Target, the biotin carboxyl carrier protein of acetyl-CoA carboxylase: MVDTKAIKDLIKLLKDNGLTEIEYSDKSTHIKLKREKAPVVASPQAAPAGAGDDHAQQLKMAAKNAATSNNTINAPSVGVFYTAKSPQEPPFVKVGDRVKKGDVVGVIEVMKTFVNVVADRDGVVEKVLVNNEEGVEYGQPLIQIK

Starting design, a 93-residue minibinder: GPLDEDDDTLLLPRDGMTLRLRFAKRKVLRVEELMANGMRVLELSPKGRTLTIRAVPKDKSRAYWYLWVEVTFRDEKGRITRQIFPFEFRRVN

Folding the sequences together gives this model.
């Protein structure tokens, strides 16, 4: 009756986002999932789910090229870099801001997907190396931290 | 495990859907739509620890739609935090 894939997707959302309950409804379907105990929301991760089939191969190249710039947060994908959630809003980070591992510091739009740029370590933003809405390449330094 | 997928996608039927998310320990103070590619958000409502999203497809020729929202929370210690949720939806056939 209910597609098991739909249930699995809701379970994953429930687990990954610190939820105790998720309810989905439409004209013909009503699914409500609950969990007993409040989860630990340790990694508030906004890992966007890429829908593109090609996104996996771009991750393959991630490995070592990013390691050449120890003090920068690098682009996880080719695309267009955004420093803020909208033109009217302040940037995700500014020079002088303290960031923690897991913080979203920007966003890259690539074809069918959007990819969060996430700090991979704690630090203080020293410089933002790329302007809002500029094209970036995989592994390109985006934000310098100290 | 058996992965691979569109596993992080949600259904978006032609007549729309409602999604309610109840957060474990954080109250939802504000929610803001950042981007809605090809879909129309009819409701984006915080209430206590619950966020309600109602949406319909606008461009029904798509196989996928995206909705990015920023949620502002108050946690148990009174701290204000913000998190971006990049929802992705798929067509129901």
């Amino acid at each position: 009756m209910v597609d098991t894939k739909a249930i699995k997707d809701l379970i994953k959302l429930l687990k990954d986002n610190g939820l105790t309950e998720i309810e989905y409804s439409d004209k013909s379907t009503h699914i409500k999932l609950k969990r007993e105990k409040a989860p630990v929301v340790a990694s508030p991760q906004a890992a966007p789910a890429g829908a593109g089939d090609d996104h996996a191969q771009q991750l393959k190249m991630a490995a070592k090229n990013a390691a050449t710039s120890n003090n920068t947060i690098n682009a996880p994908s080719v695309g267009v870099f955004y420093t803020a959630k909208s033109p009217q809003e302040p940037p995700f980070v500014k020079v002088g801001d303290r960031v923690k591992k897991g913080d979203v510091v920007g966003v890259i739009e690539v074809m069918k997907t959007f990819v969060n740029v996430v700090a991979d370590r704690d630090g203080v933003v020293e410089k933002v190396l790329v302007n809002n809405e500029e094209g970036v390449e995989y592994g390109q330094p985006l934000i310098q931290i100290k | 495990g058996p992965l691979d997928e569109d596993d992080d996608t949600l259904l978006l039927p032609r007549d729309g859907m409602t999604l309610r998310l109840r957060f474990a320990k954080r109250k939802v103070l504000r929610v803001e739509e950042l981007m809605a590619n090809g879909m129309r958000v009819l409701e984006l409502s915080p209430k206590g620890r619950t966020l309600t999203i109602r949406a319909v497809p606008k461009d029904k020729s798509r196989a996928y739609w995206y909705l990015w929202v920023e949620v502002t929370f108050r946690d148990e210690k009174g701290r204000i935090t913000r998190q971006i949720f990049p929802f992705e939806f798929r067509r129901v056939n």

The site centers on an exposed target strand and the helix beside it. The binder's first strand pairs with the backbone of target T20, E21, E23 and S25, laying hydrophobic side chains over target L19, I22 and Y24. The binder's N-terminal loop runs along the helix, where the target mixes nonpolar A6 and L13 with charged K5, D9, K12 and D16.

All structures here are modelled, and all effects on binding are predicted from them rather than measured. Each mutant is made from the running best, initially the starting design, and compared with it.

## Mutant 1: G16K

Q: What happens when G16K adds a long, positive side chain just before the binder's first strand?

A: The mutant is predicted to bind worse and is dropped. Glycine only grazes target D26, and lysine does little more with S25, D26 and K27. The binder shifts, gaining hydrogen bonds to target N17 but losing loop contacts with target K12 and L13. Glycine's backbone flexibility may help this loop sit properly.

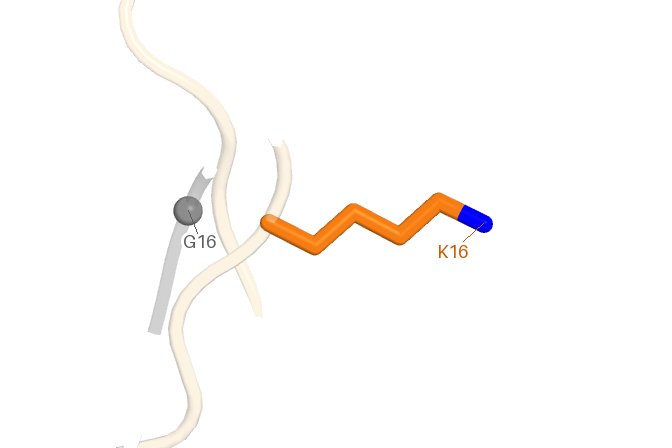
G16K, with the old residue in gray and the new in orange; target residues, blue in close-ups, are too distant to appear here. Here and below, any dashes link polar atoms that lie close in one sampled model; the discussion ignores those that don't recur across predictions.

## Mutant 2: E32K

Q: Does E32K, a charge reversal in the binder's second strand, matter?

A: It is predicted to be neutral and is not kept. Glutamate has no stable partner on the target, and lysine merely brushes target Y138, so this position probably lies too far out for its charge to count.

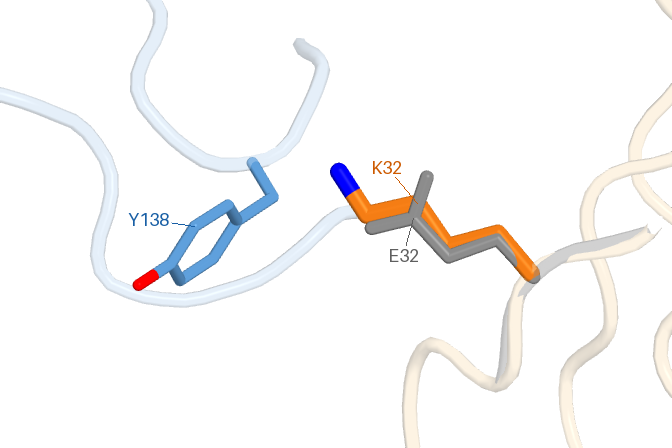
E32K, shown with target Y138.

## Mutant 3: Q83E

Q: How does Q83E, an amide-to-acid swap in the binder's sixth strand, fare?

A: The calculation has no real preference, so glutamine stays. It makes only glancing contact with target N17, Q45 and A46, and glutamate makes no consistent contact. There seems to be little to lose.

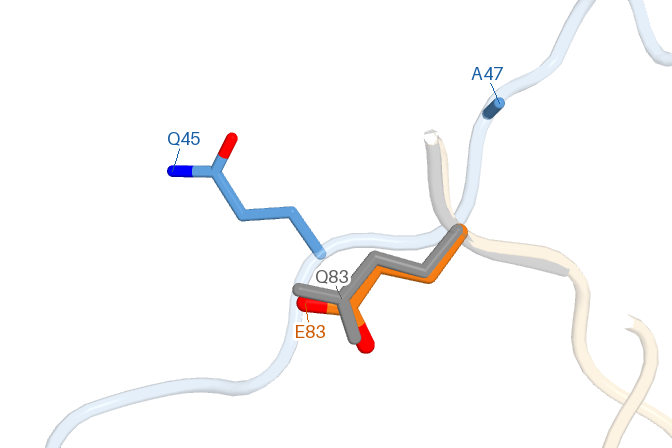
Q83E, shown with target Q45 and A47.

## Mutant 4: D7P

Q: What does D7P do in the binder's N-terminal loop?

A: Predicted binding is about the same, and the starting design stands. Aspartate's salt bridge with target K5 gives way to a backbone hydrogen bond with the same lysine. Neighboring binder D6 takes over the salt bridge, which may compensate.

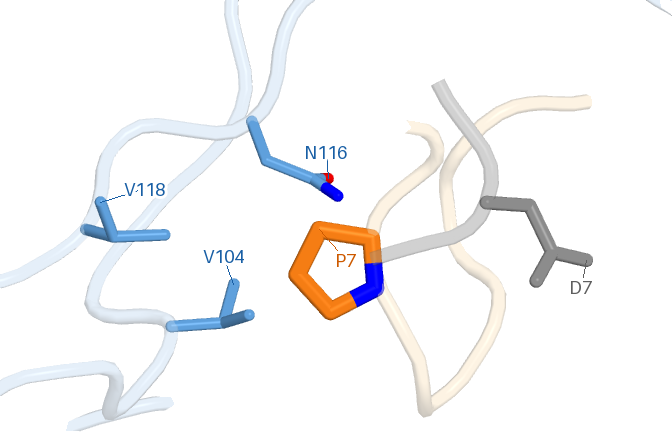
D7P, shown with target V104, N116 and V118.

## Mutant 5: E70Y

Q: E70Y puts an aromatic ring on the binder's fifth strand. What follows?

A: The mutation is predicted to be neutral and is left behind. Neither side chain holds a contact with the target, so the ring appears to have nothing to bury itself against. Binder D8 loses its salt bridge with target K12 at no evident cost.

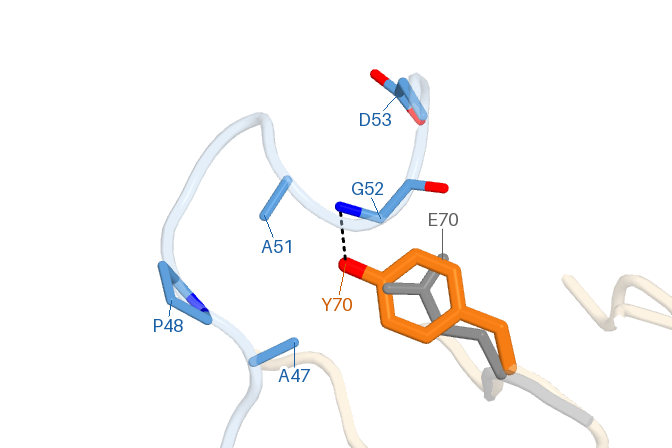
E70Y, shown with target A47, P48, A51, G52 and D53.

## Mutant 6: L11P

Q: How does the binder's N-terminal loop respond to L11P?

A: This mutant is predicted to bind more tightly and becomes the running best. Like leucine, proline rests against target A6 and Y24, but its backbone also hydrogen-bonds to Y24. Elsewhere, binder D8 and R26 gain hydrogen bonds to target D9 and N17, respectively. Proline's ring restricts the backbone while still offering nonpolar surface, and may hold the loop in a shape that suits this patch.

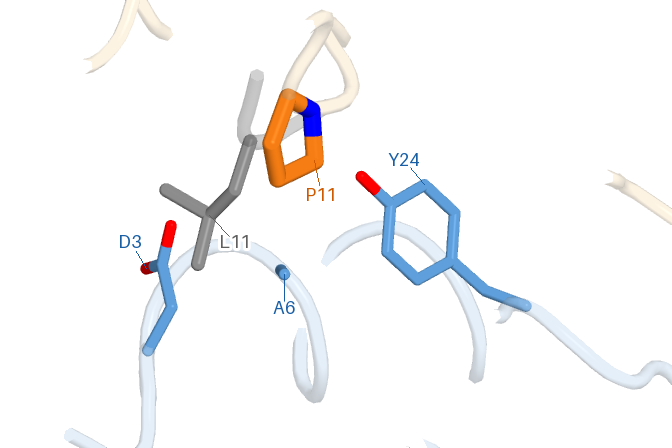
L11P, shown with target D3, A6 and Y24.

## Mutant 7: T9A, R22K, W68V, F87L

Q: What is the joint effect of T9A in the binder's loop and R22K, W68V and F87L in its strands?

A: Together they are predicted to be neutral, and none is carried forward. Binder K22 preserves the strand pairing with target T20 and E21, and binder L87 still covers target L13. Position 9 loses its backbone hydrogen bond to target D9, while binder V68 gains contact with target M111. Gains and losses may cancel, though the combined result cannot show that.

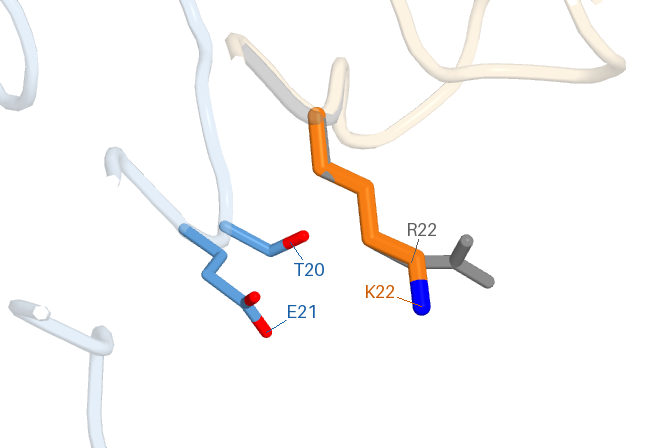
R22K, shown with target T20 and E21.

## Mutant 8: L34R

Q: Does L34R, adding a positive charge to the binder's second strand, change the prediction?

A: Hardly at all, so leucine remains. Arginine reaches target E137 to form a salt bridge where leucine has no lasting contact, but binder R26 loses its hydrogen bond to target N17. Exposed salt bridges often contribute little because water solvates both partners well, and that may apply here.

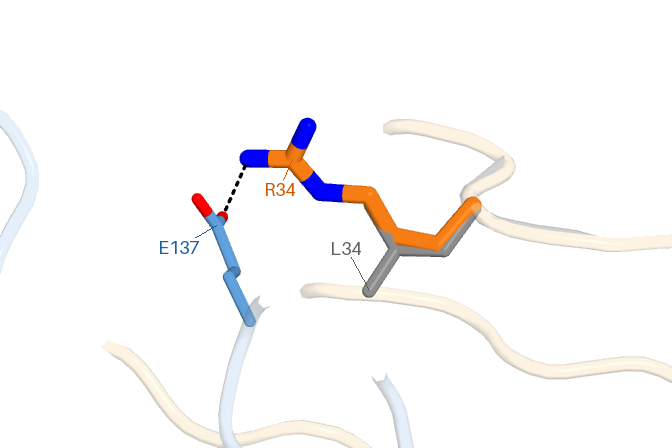
L34R, shown with target E137.

## Mutant 9: P11W

Q: What if P11W places a large aromatic side chain in the binder's N-terminal loop?

A: The calculation disfavors it, and proline stays. Tryptophan still lies against target A6 and Y24, but the backbone hydrogen bond to Y24 disappears, along with links from binder D7 and D8 to target K5 and D9. Leucine and tryptophan both reach this patch and both trail proline, suggesting that backbone shape matters more than bulk.

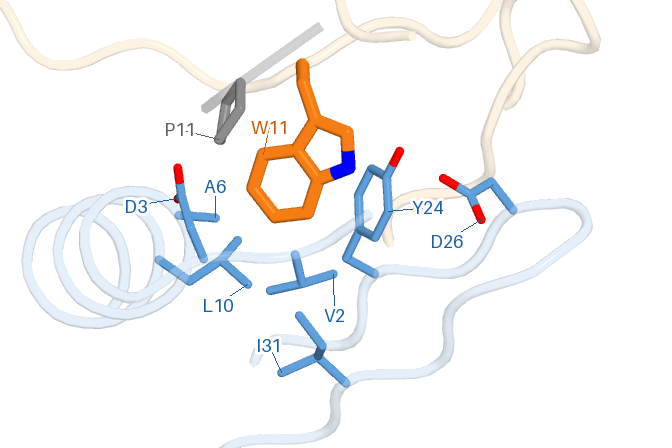
P11W, shown with target residues including A6, L10, Y24 and D26.

## Mutant 10: W68V

Q: What does W68V, in the binder's fifth strand, do by itself?

A: It is predicted to be neutral, as the combination in mutant 7 is, and is not adopted. Tryptophan has no consistent contact in the running best, and valine only skims target V110, M111 and T113. The shifted binder also picks up contacts with target P76 and Y138, a reminder that extra contacts need not improve a prediction.

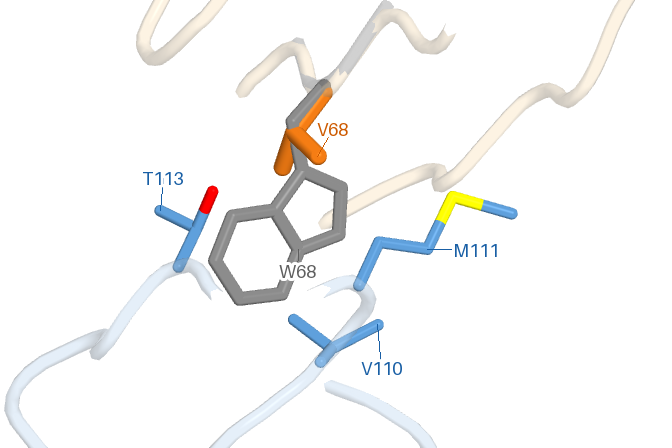
W68V, shown with target V110, M111 and T113.

## Mutant 11: L19Y

Q: How does L19Y, in the middle of the binder's first strand, affect binding?

A: The mutant is predicted to bind more weakly and is set aside. Leucine sits against target I22, whereas tyrosine meets target L10 and Y24 instead. The binder's own L10 loses contact with target L10, and binder D8 loses its hydrogen bond to target D9. The larger ring plausibly crowds the loop away from the helix.

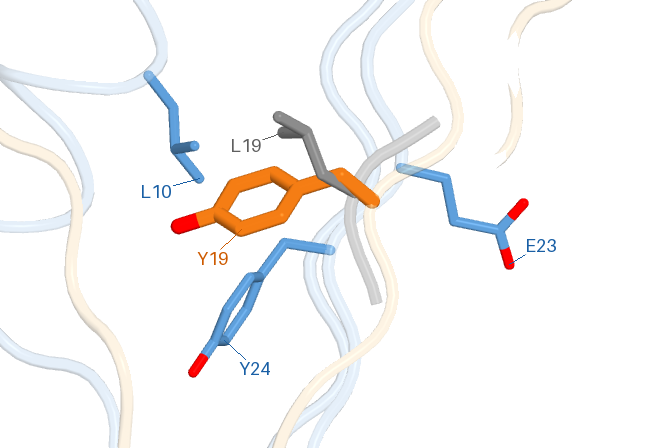
L19Y, shown with target L10, E23 and Y24.

## Mutant 12: P13I, L19K, E33D, Y66Q

Q: What comes of combining the binder loop mutation P13I with L19K, E33D and Y66Q in the strands?

A: The set is predicted to be strongly deleterious and is discarded. No reliable bound arrangement emerges, so only the old contacts offer clues. Binder P13 leans on target D26 and binder L19 on target I22, while E33 and Y66 have no stable partners. Forcing lysine into the hydrophobic center is a likely cause, but that mutation is not tested alone.

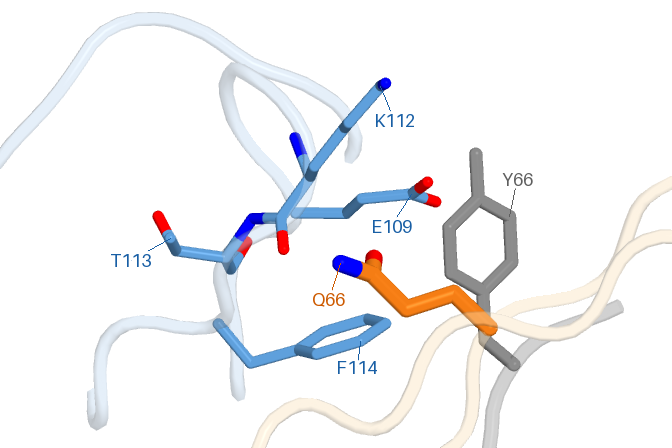
Y66Q, overlaid on the earlier design's pose, with target E109, K112, T113 and F114.

## Mutant 13: R90Q

Q: R90Q removes a positive charge from the binder's sixth strand. What is the result?

A: Weaker binding is predicted, so arginine is retained. It forms salt bridges with target D3 and D9 and lies alongside target K5, whereas glutamine just brushes K5. Binder D7 also loses its salt bridge to that lysine. Arginine's reach and charge appear well matched to the two acids.

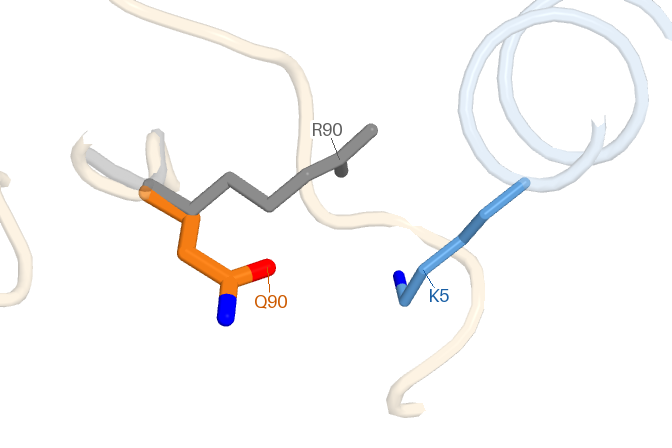
R90Q, shown with target K5.

## Mutant 14: D8V

Q: What about D8V, which trades an acid for a small hydrophobic residue in the binder's N-terminal loop?

A: It is favored by the calculation and joins L11P in the running best. Aspartate makes a salt bridge with target K12 and a backbone hydrogen bond to target D9, but also sits near D9's negative charge. Valine instead nestles against target D9, K12 and L13. Relieving the repulsion and covering nonpolar helix surface probably outweigh the lost polar contacts.

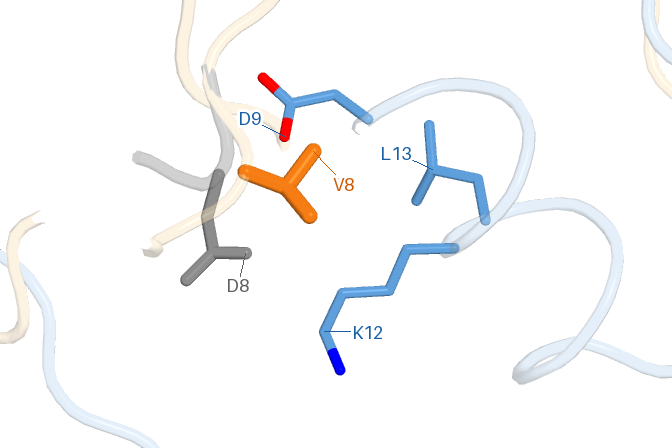
D8V, shown with target D9, K12 and L13.

## Mutant 15: M17V, L19S, E33W, R90W

Q: How do the binder strand mutations M17V, L19S, E33W and R90W fare together?

A: The mutant is predicted to bind far worse, leaving the running best unchanged. It cannot be placed on the target with confidence. Before mutation, binder M17 and L19 cover target Y24 and I22, binder R90 pairs with target D3, and binder E33 has no firm contact. Shrinking two hydrophobic side chains while removing that charge could explain the loss, though the blame cannot be divided.

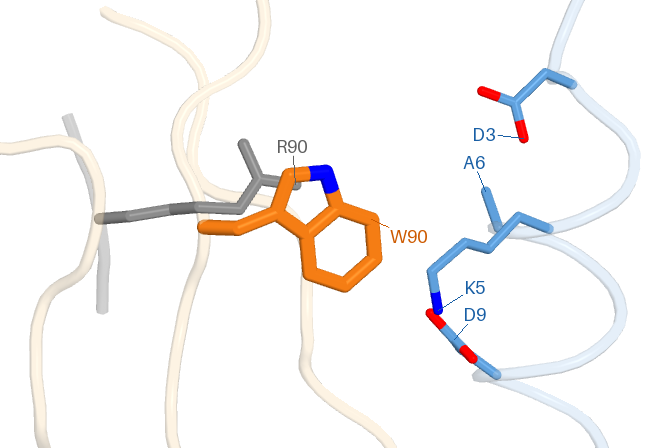
R90W, shown with target D3, K5, A6 and D9.

## Mutant 16: D4P, D6P, L21M, N37D

Q: What happens with D4P and D6P in the binder's N-terminal loop, L21M in its first strand and N37D in its second?

A: The combination is predicted to be beneficial, and all four enter the running best. Position 6 trades a salt bridge with target K8 for packing against target M111, which the previously unengaged position 4 now lightly touches. Binder M21 covers target L19 and I22, as leucine does. Binder D37 hydrogen-bonds to target S77, where asparagine has no stable contact, and binder D7 moves from target K5 to a salt bridge with K12. A stiffer loop and a wider footprint may both help, but no single mutation can be credited.

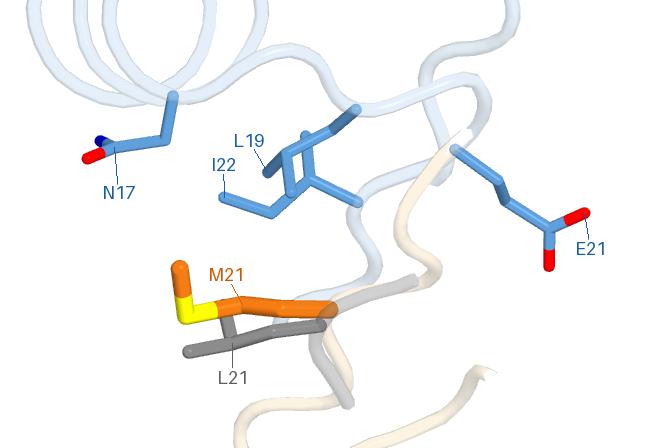
L21M, shown with target N17, L19, E21 and I22.

## Mutant 17: F85Y

Q: Does F85Y, adding a hydroxyl to a ring on the binder's sixth strand, make a difference?

A: Predicted binding is essentially unchanged, and phenylalanine stays. Either ring rests on target N17, and the hydroxyl finds no evident partner. Binder Y64 gains contact with target K112, while binder D37 loses its packing against target S77.

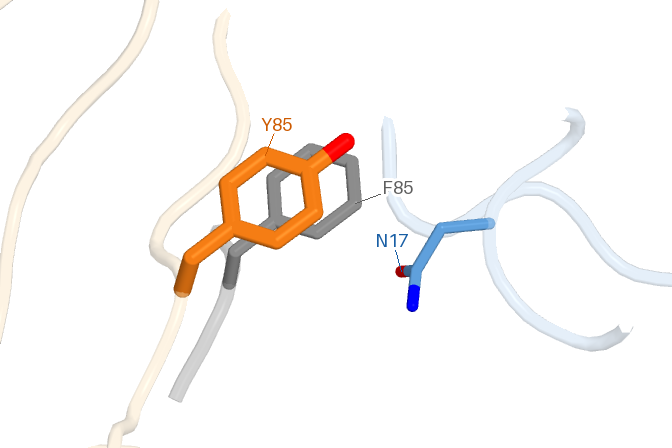
F85Y, shown with target N17.

## What this target wants

The overall best is mutant 16, which carries D4P, D6P, D8V, L11P, L21M and N37D and is predicted to bind far better than the starting design.

Its sequence: GPLPEPDVTLPLPRDGMTLRMRFAKRKVLRVEELMADGMRVLELSPKGRTLTIRAVPKDKSRAYWYLWVEVTFRDEKGRITRQIFPFEFRRVN

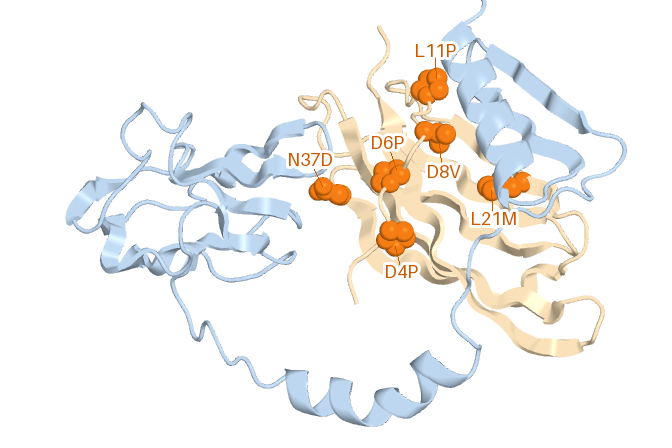
The final complex, with the target in pale blue, the binder in pale orange and side chains that differ from the start as orange spheres.

The predictions favor a binder strand that pairs with the target's exposed strand through positions 18, 20 and 22, with hydrophobic side chains at 17, 19, 21 and 23 covering target Y24, I22 and L19. Leucine is the preferred residue among those tried at binder position 19, while leucine and methionine make the same contacts at 21.

Along the helix, the calculation favors proline at binder position 11 against target A6 and Y24, a small hydrophobic residue at 8 against target D9, K12 and L13, and arginine at 90 within reach of target D3. Binder P4, P6, M21 and D37 are favored as a group, which extends the interface to target M111 and S77.

The predictions argue against lysine in place of binder G16, tryptophan at 11, tyrosine at 19 and loss of the charge at 90. Charged or small polar residues at 19 also look risky, though they appear only in combinations. The single mutations at peripheral binder positions 32, 34, 68, 70 and 83 make little predicted difference, so the fit over the target's strand and helix deserves attention first.